Biochemist: A proline sits in a long loop near the end of our target, a bacterial cupin type-2 domain-containing protein, and a 65-residue minibinder is modelled against it.

The target: MNRHDLQRHDLSTPGRETLQTRVDFQPGAQAARHKHPGEEIIYVLKGTLIYDIDGQGSKTVTAGDVLFVPAETFHSVRNVGDGEGSELATYVVDKDKPLLVLAT

The starting binder: GKREALRRLEEAAVREIGVARREARALVRVFEEEARERGITEPREYRRAAERFVREYREAYKNMV

The predicted pose of the binder on its target:
Amino acid sequence: MNRHDLQRHDLSTPGRETLQTRVDFQPGAQAARHKHPGEEIIYVLKGTLIYDIDGQGSKTVTAGDVLFVPAETFHSVRNVGDGEGSELATYVVDKDKPLLVLAT
Amino acid sequence: GKREALRRLEEAAVREIGVARREARALVRVFEEEARERGITEPREYRRAAERFVREYREAYKNMV
Repeated sequence: MNRHDLQRHDLSTPGRETLQTRVDFQPGAQAARHKHPGEEIIYVLKGTLIYDIDGQGSKTVTAGDVLFVPAETFHSVRNVGDGEGSELATYVVDKDKPLLVLAT
Repeated sequence: GKREALRRLEEAAVREIGVARREARALVRVFEEEARERGITEPREYRRAAERFVREYREAYKNMV
């Protein structure tokens, strides 16, 4: 996988920030189960991905689909397509916490 | 000792991972709690655990979605 940081800004709500990244997935790429200290909004740009989001089950998504990951919710993803996958991820998170926490 | 291991962890998070200083300090707090929960008290073991923590986080951070 290859992650591209696009922008990062403080929000008008004190203590919170937004971060946008583009993540590119080669075939078979996976992200381990993890969570963030705030919400994540995902717009799928390309390919076929499977997300597992606690409380939502497994979802197969393609370009144009969107996902919402509630704060502190474990999720994982894998590229199950035969080509490159890609997503735009938007985080709205607590500035004073680590951006990710891996599942133990 | 432990203080130096924590300072090195914070600096590595900033320089090697590229996180903001505030986030790096939050990582130190997470590591401290995990080390306490696991009973890691010997200074050399503590330093090695801190170094492993940074390496694992760096890899996860590169692949975050």

How do they meet?

Structural biologist: Binder helices 2 and 3 surround that proline, target Pro98, while the binder's tail reaches target His34, His36 and His75. All structures and binding effects here are computed, and none is measured. We compare each binder variant with the parent sequence, the best design so far.

Biochemist: In the tail, Met64 rests against target Arg3, His36, Tyr91, Leu99 and Leu100. Does Met64→Trp improve the fit?

Structural biologist: No, predicted binding is essentially unchanged, so the parent sequence stays. Tryptophan keeps those neighbours and adds target His34, but contacts elsewhere come and go. Extra bulk seems to buy nothing.

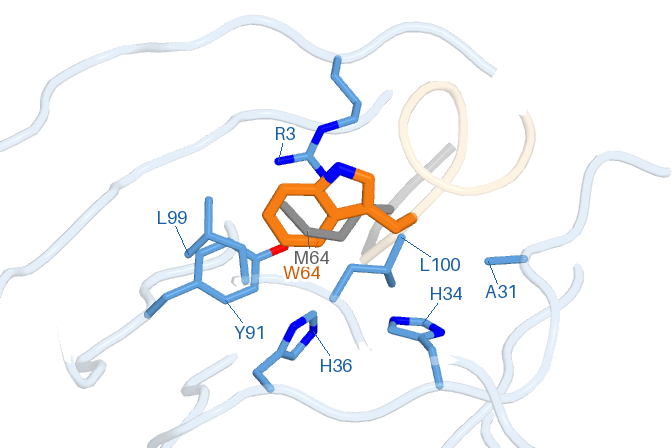
Met64→Trp near target Arg3, His34 and Tyr91, with the old side chain gray, the new one orange and target residues blue. In every panel, a dashed line is a polar contact in that particular model; the text follows the consensus of the predictions, so the two can differ.

Biochemist: Tyr57, on helix 3, touches target Pro98 and Leu100 and hydrogen-bonds to the backbone of Leu99 and Leu100. Up, down or flat after Tyr57→Trp?

Structural biologist: Flat, in the prediction. Tryptophan keeps the bond to target Leu100 and shifts its packing to Val101 and Leu102, perhaps an even trade. Tyrosine stays.

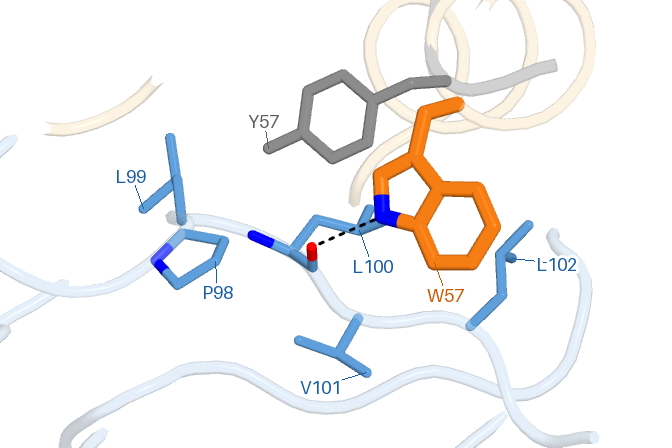
Tyr57→Trp beside target Pro98 through Leu102.

Biochemist: The terminal Val65 contacts target Val23, Phe25, Ala31, Val77 and Glu87, and its backbone bonds to all three histidines. Would you expect Val65→Ala to loosen the hold?

Structural biologist: No, the modelled hold tightens, and this becomes the parent sequence. Alanine packs only against target Phe25, keeping backbone bonds to His34 and His75. Fewer contacts don't explain a gain, though a small residue may settle more easily here.

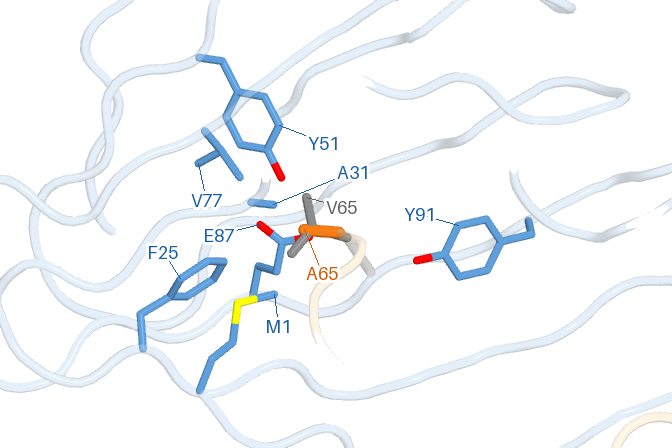
Val65→Ala among target Phe25, Val77 and Glu87.

Biochemist: On helix 2, Glu23 forms a salt bridge with target Arg8, touches Pro98 and Leu99, and bonds to the latter's backbone. Binder Leu27 also meets target Pro98, while helix 3's Lys62 grazes target Arg3. Would Glu23→Asp + Leu27→Phe + Lys62→Phe strengthen binding?

Structural biologist: No, it is predicted to weaken greatly, and no reliable bound arrangement emerges. A shorter acid and a bulkier neighbour may fit the proline's surroundings poorly, but the effects can't be separated.

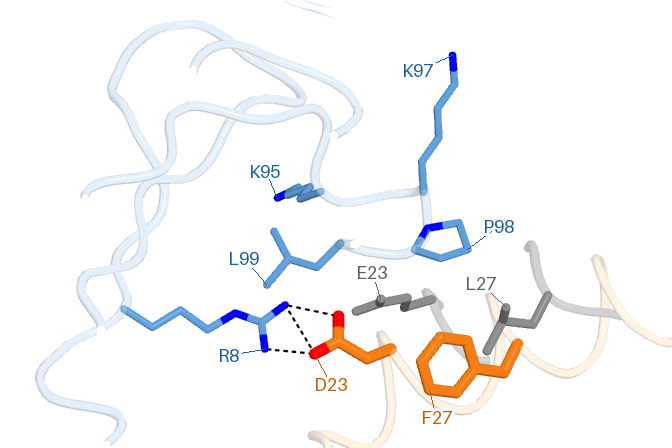
Glu23→Asp + Leu27→Phe near target Arg8, Pro98 and Leu99.

Biochemist: Estimate the effect of Glu23→Ile + Met64→Ile + Ala65→Gln. That changes target Arg8's partner and the tail residues by the histidines.

Structural biologist: It likely impairs binding. Ile23 lies against target Asp96 through Pro98 without glutamate's polar bonds, Ile64 loses target His36 and Leu99, and Gln65 swaps target Phe25 for Val23. Any of these could contribute.

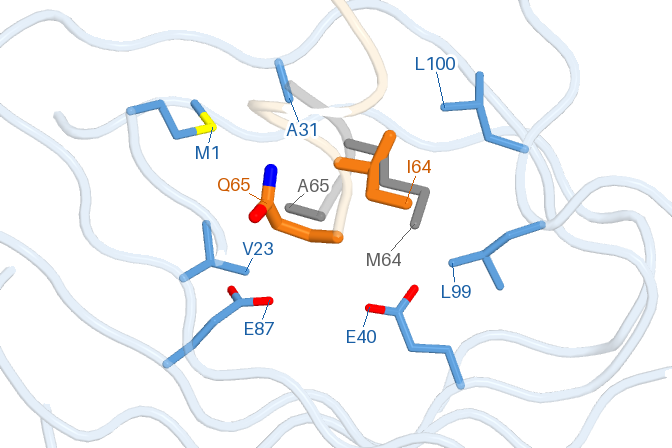
Met64→Ile + Ala65→Gln near target Val23, Glu87 and Leu100.

Biochemist: Helix 2's Val30 leans on target Pro98. How does Val30→Ile compare with the parent sequence?

Structural biologist: Its computed affinity falls short. Isoleucine still meets the proline, but binder Tyr57 loses its bond to target Leu99. The extra carbon may nudge the helices out of position.

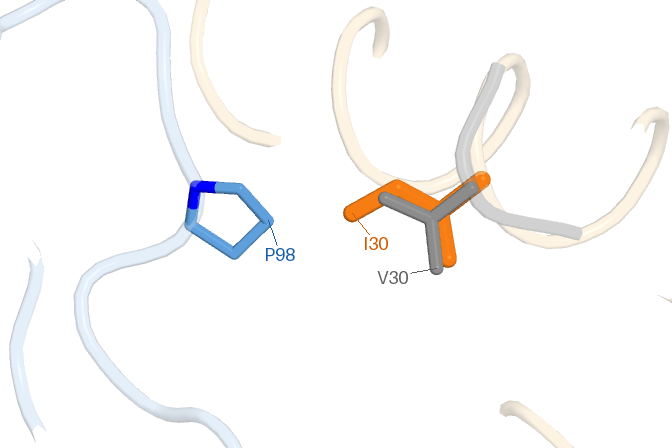
Val30→Ile beside target Pro98.

Biochemist: Does Glu23→Met, replacing the acid that bonds to target Arg8 and Leu99, improve complementarity?

Structural biologist: No, predicted binding worsens, and the binder's placement becomes uncertain. Methionine offers length without a carboxylate, which suggests those polar bonds matter.

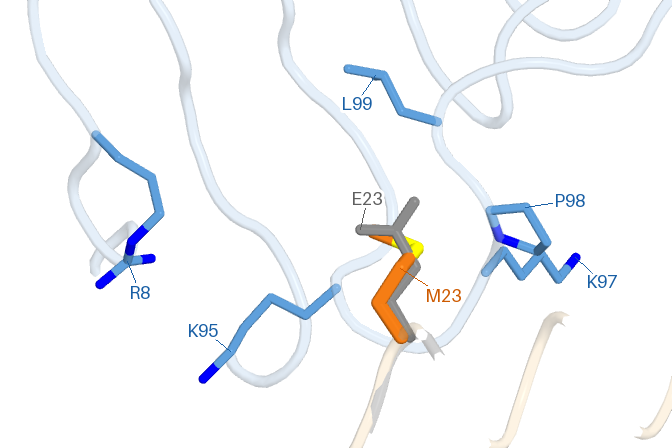
Glu23→Met near target Arg8, Pro98 and Leu99.

Biochemist: Met64 now touches target Arg3, His34, His36, Leu99 and Leu100. Up, down or flat after Met64→Ala?

Structural biologist: About flat, as modelled, so methionine stays. Alanine retains the backbone bond to target Arg3 and contact with His34 and Leu100. Since tryptophan is also neutral, size alone seems unimportant here.

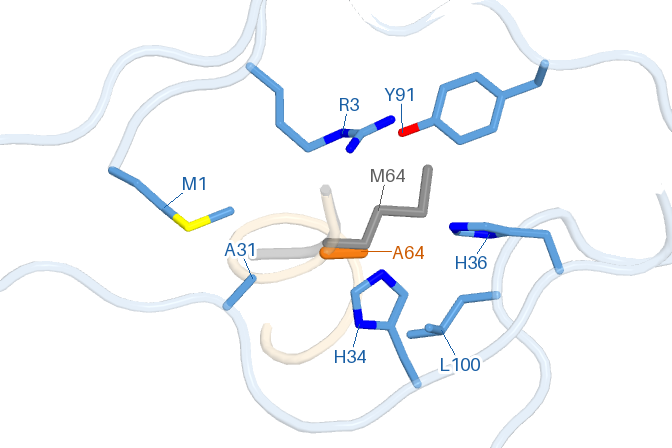
Met64→Ala near target Arg3, His34 and Leu100.

Biochemist: Binder Tyr57 and Tyr61 lie along target Pro98 through Leu100, and binder Ala65 meets target Phe25. Would Tyr57→Trp + Tyr61→Phe + Ala65→Lys loosen the hold?

Structural biologist: Yes, the predicted hold loosens sharply, leaving no trustworthy contacts to inspect. Tryptophan alone is tolerated in the starting binder, so I suspect the long, charged lysine, the missing hydroxyl at 61, or the combination.

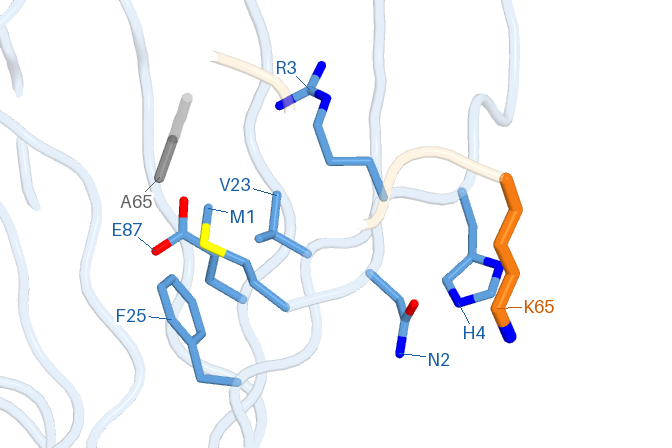
Ala65→Lys, overlaid on the parent's pose, near target Val23, Phe25 and Glu87.

Biochemist: Helix 2's Ala26 sits against target Lys97 and Pro98. If the binder carried Ala26→Glu, would binding get stronger?

Structural biologist: No, it is expected to weaken. The resulting geometry is uncertain, but glutamate probably needs more room than this spot offers, even with a lysine nearby.

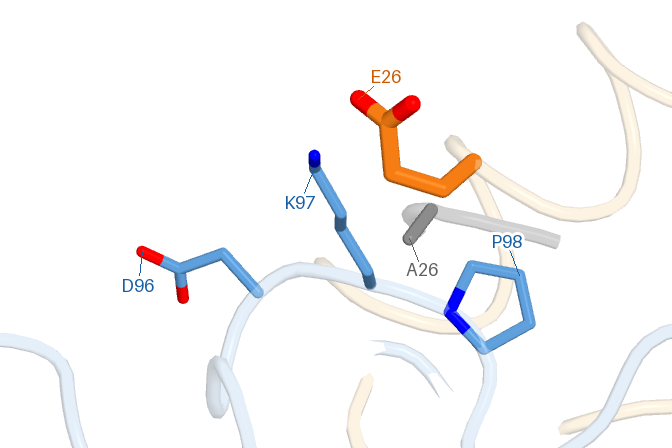
Ala26→Glu beside target Asp96, Lys97 and Pro98.

Biochemist: What is your estimate for Glu23→Asp + Lys62→Tyr + Ala65→Val? The old residues meet target Arg8, Arg3 and Phe25, respectively.

Structural biologist: Binding is likely impaired. Asp23 keeps the salt bridge but loses target Pro98 and Leu99 and approaches the like-charged Glu17. Tyr62 only brushes target Met1, and Val65 regains target Val77 and Glu87. Both the shorter acid and the return to valine may cost something.

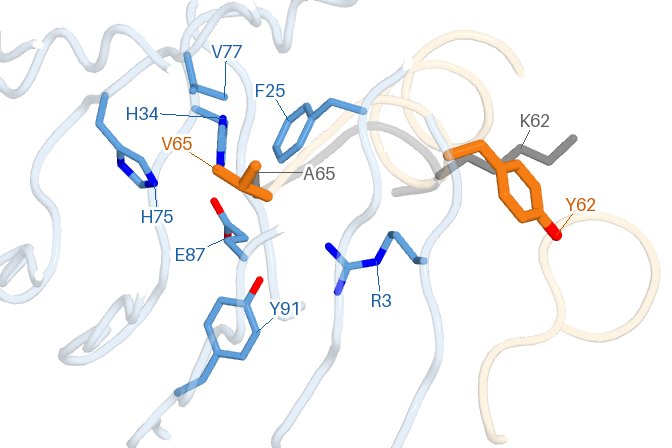
Lys62→Tyr + Ala65→Val near target Arg3, Phe25 and Val77.

Biochemist: How does Ala26→Tyr compare with the parent sequence? It replaces the methyl against target Lys97 and Pro98 with a ring-bearing side chain.

Structural biologist: It falls far short in predicted affinity, with no dependable placement. Together with glutamate, this suggests that the helix runs too close to the target loop for a large residue.

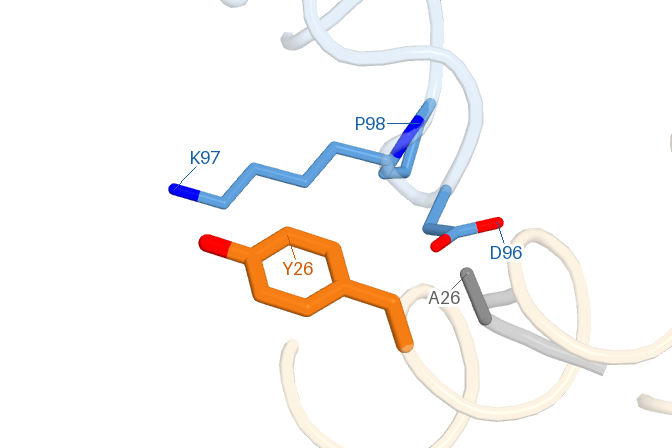
Ala26→Tyr beside target Asp96, Lys97 and Pro98.

Biochemist: Does Tyr57→Phe improve the fit where tyrosine bonds to the backbone of target Leu99 and Leu100?

Structural biologist: No, computed binding worsens, and the complex is poorly defined. Tyrosine and the tolerated tryptophan both have side chains that donate a hydrogen bond. Phenylalanine's cannot, which may be the difference.

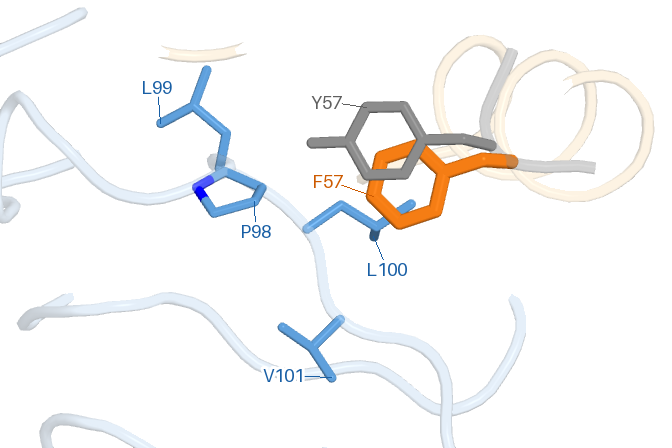
Tyr57→Phe beside target Pro98 through Val101.

Biochemist: Glu34 on helix 2 and Arg47 on helix 3 have no lasting target contact, while binder Met64 lies by target Arg3 and the histidines. Up, down or flat after Glu34→Leu + Arg47→Glu + Met64→Pro?

Structural biologist: Far up, by prediction, and all three enter the parent sequence. Pro64 contacts target Arg3, Tyr91 and Leu99, with backbone bonds to His34 and His36. Leu34 skims target Thr104, and Glu47 has no steady target partner. Binder Val30 and Tyr57 gain target Val101, and the tyrosine leaves target Pro98 and moves its hydrogen bonding to Leu102. Proline may stiffen the tail in a useful shape, but no variant isolates it.

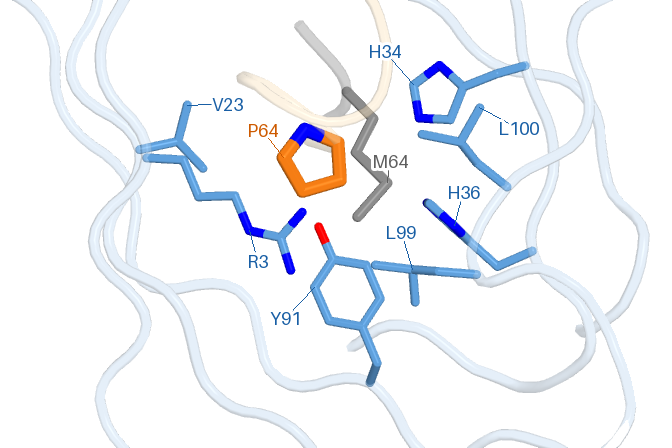
Met64→Pro among target Arg3, His34, His36 and Tyr91.

Biochemist: Now binder Glu23 and Leu27 touch target Pro98, the glutamate still bonds to target Leu99, and helix 2's Arg38 grazes target Thr104. Would Glu23→Lys + Leu27→Gln + Arg38→Gln loosen the hold?

Structural biologist: Yes, the modelled hold is much looser. Lys23 pairs with target Glu17 and bonds to the backbone of Asp94, Lys95 and Lys97. Gln27 bonds to target Leu100, and Gln38 finds no regular partner. Meanwhile binder Pro64 loses target His34, His36 and Tyr91, so the new bonds may come at the tail's expense.

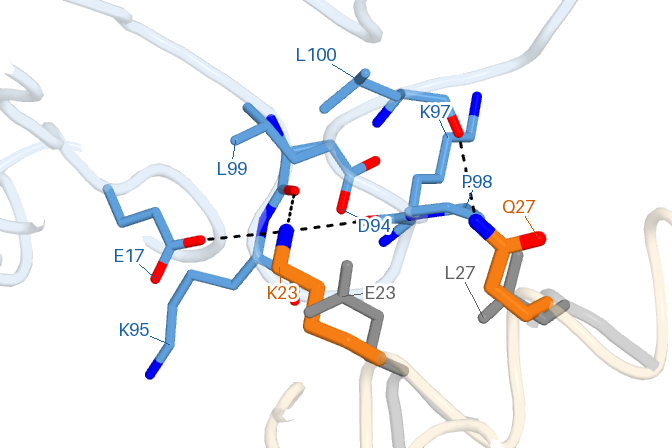
Glu23→Lys + Leu27→Gln near target Glu17, Lys97 and Pro98.

Biochemist: Binder Tyr57 covers target Leu100 through Leu102, and the last two tail residues bond to the histidines. Your estimate for Tyr57→Glu + Pro64→Leu + Ala65→Ile?

Structural biologist: It likely impairs binding severely, and no convincing complex forms in the prediction. Losing the aromatic ring, freeing the tail and enlarging its tip are all plausible causes.

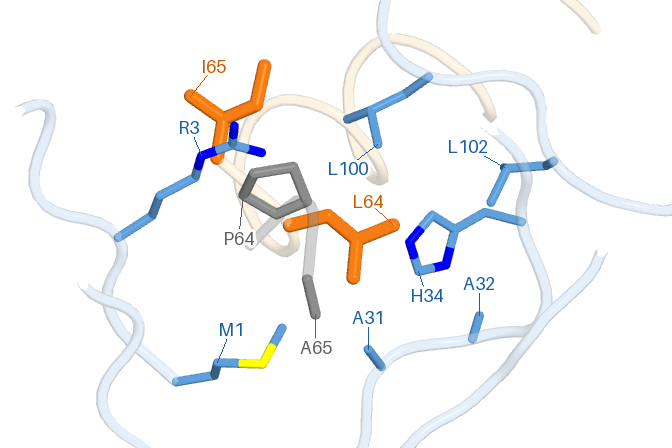
Pro64→Leu + Ala65→Ile near target Arg3, Ala31 and His34.

Biochemist: Binder Leu27 meets target Pro98. On helix 3, Glu56 just reaches target Leu102, and Ala60 rests on target Leu100 and Leu102. How does Leu27→Lys + Glu56→Arg + Ala60→Gly compare?

Structural biologist: Its expected affinity is far below that of the parent sequence, and its contacts can't be assigned reliably. Lysine brings charge to a nonpolar contact, while glycine removes a methyl and tends to destabilize helices. Either might contribute, as might the arginine.

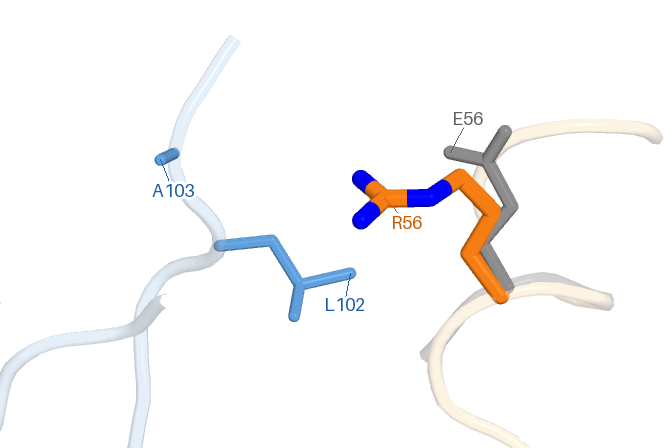
Glu56→Arg, overlaid on the parent's pose, beside target Leu102 and Ala103.

Biochemist: Which design comes out best overall?

Structural biologist: The one carrying Glu34→Leu + Arg47→Glu + Met64→Pro + Val65→Ala. It is predicted to bind far better than the starting binder, with a confidently modelled interface.

Its sequence: GKREALRRLEEAAVREIGVARREARALVRVFEELARERGITEPREYERAAERFVREYREAYKNPA

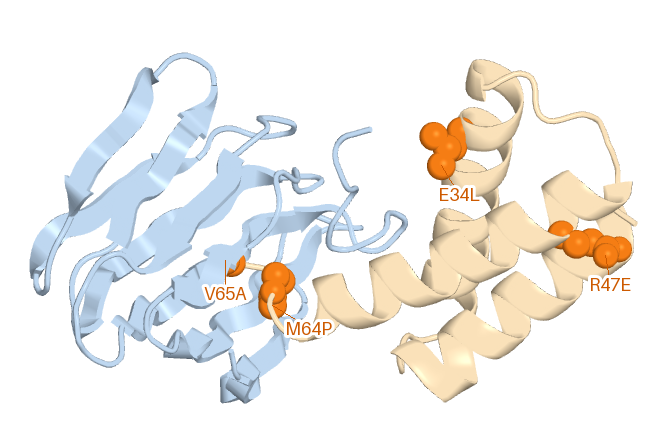
The final complex, with the target pale blue, the binder pale orange and side chains that differ from the start as orange spheres.

Biochemist: So what does this target want from a binder?

Structural biologist: The predictions favor a close fit around target Pro98, made by a tiny Ala26 and nonpolar Leu27 and Val30 on the binder. Beside them, Glu23 reaches the target backbone, and Arg22 and Arg29 engage target Asp96. On helix 3, they favor an aromatic hydrogen-bond donor at 57, with Ala60 and Tyr61 against the target loop's leucines. The tail does best offering its backbone to the target's histidines, with alanine at 65 and proline at 64, although that proline is only seen alongside binder Leu34 and Glu47.

They argue against enlarging binder residues 26, 30 or 65, replacing Glu23, or removing the donor at 57. More contacts alone are no guide to stronger predicted binding.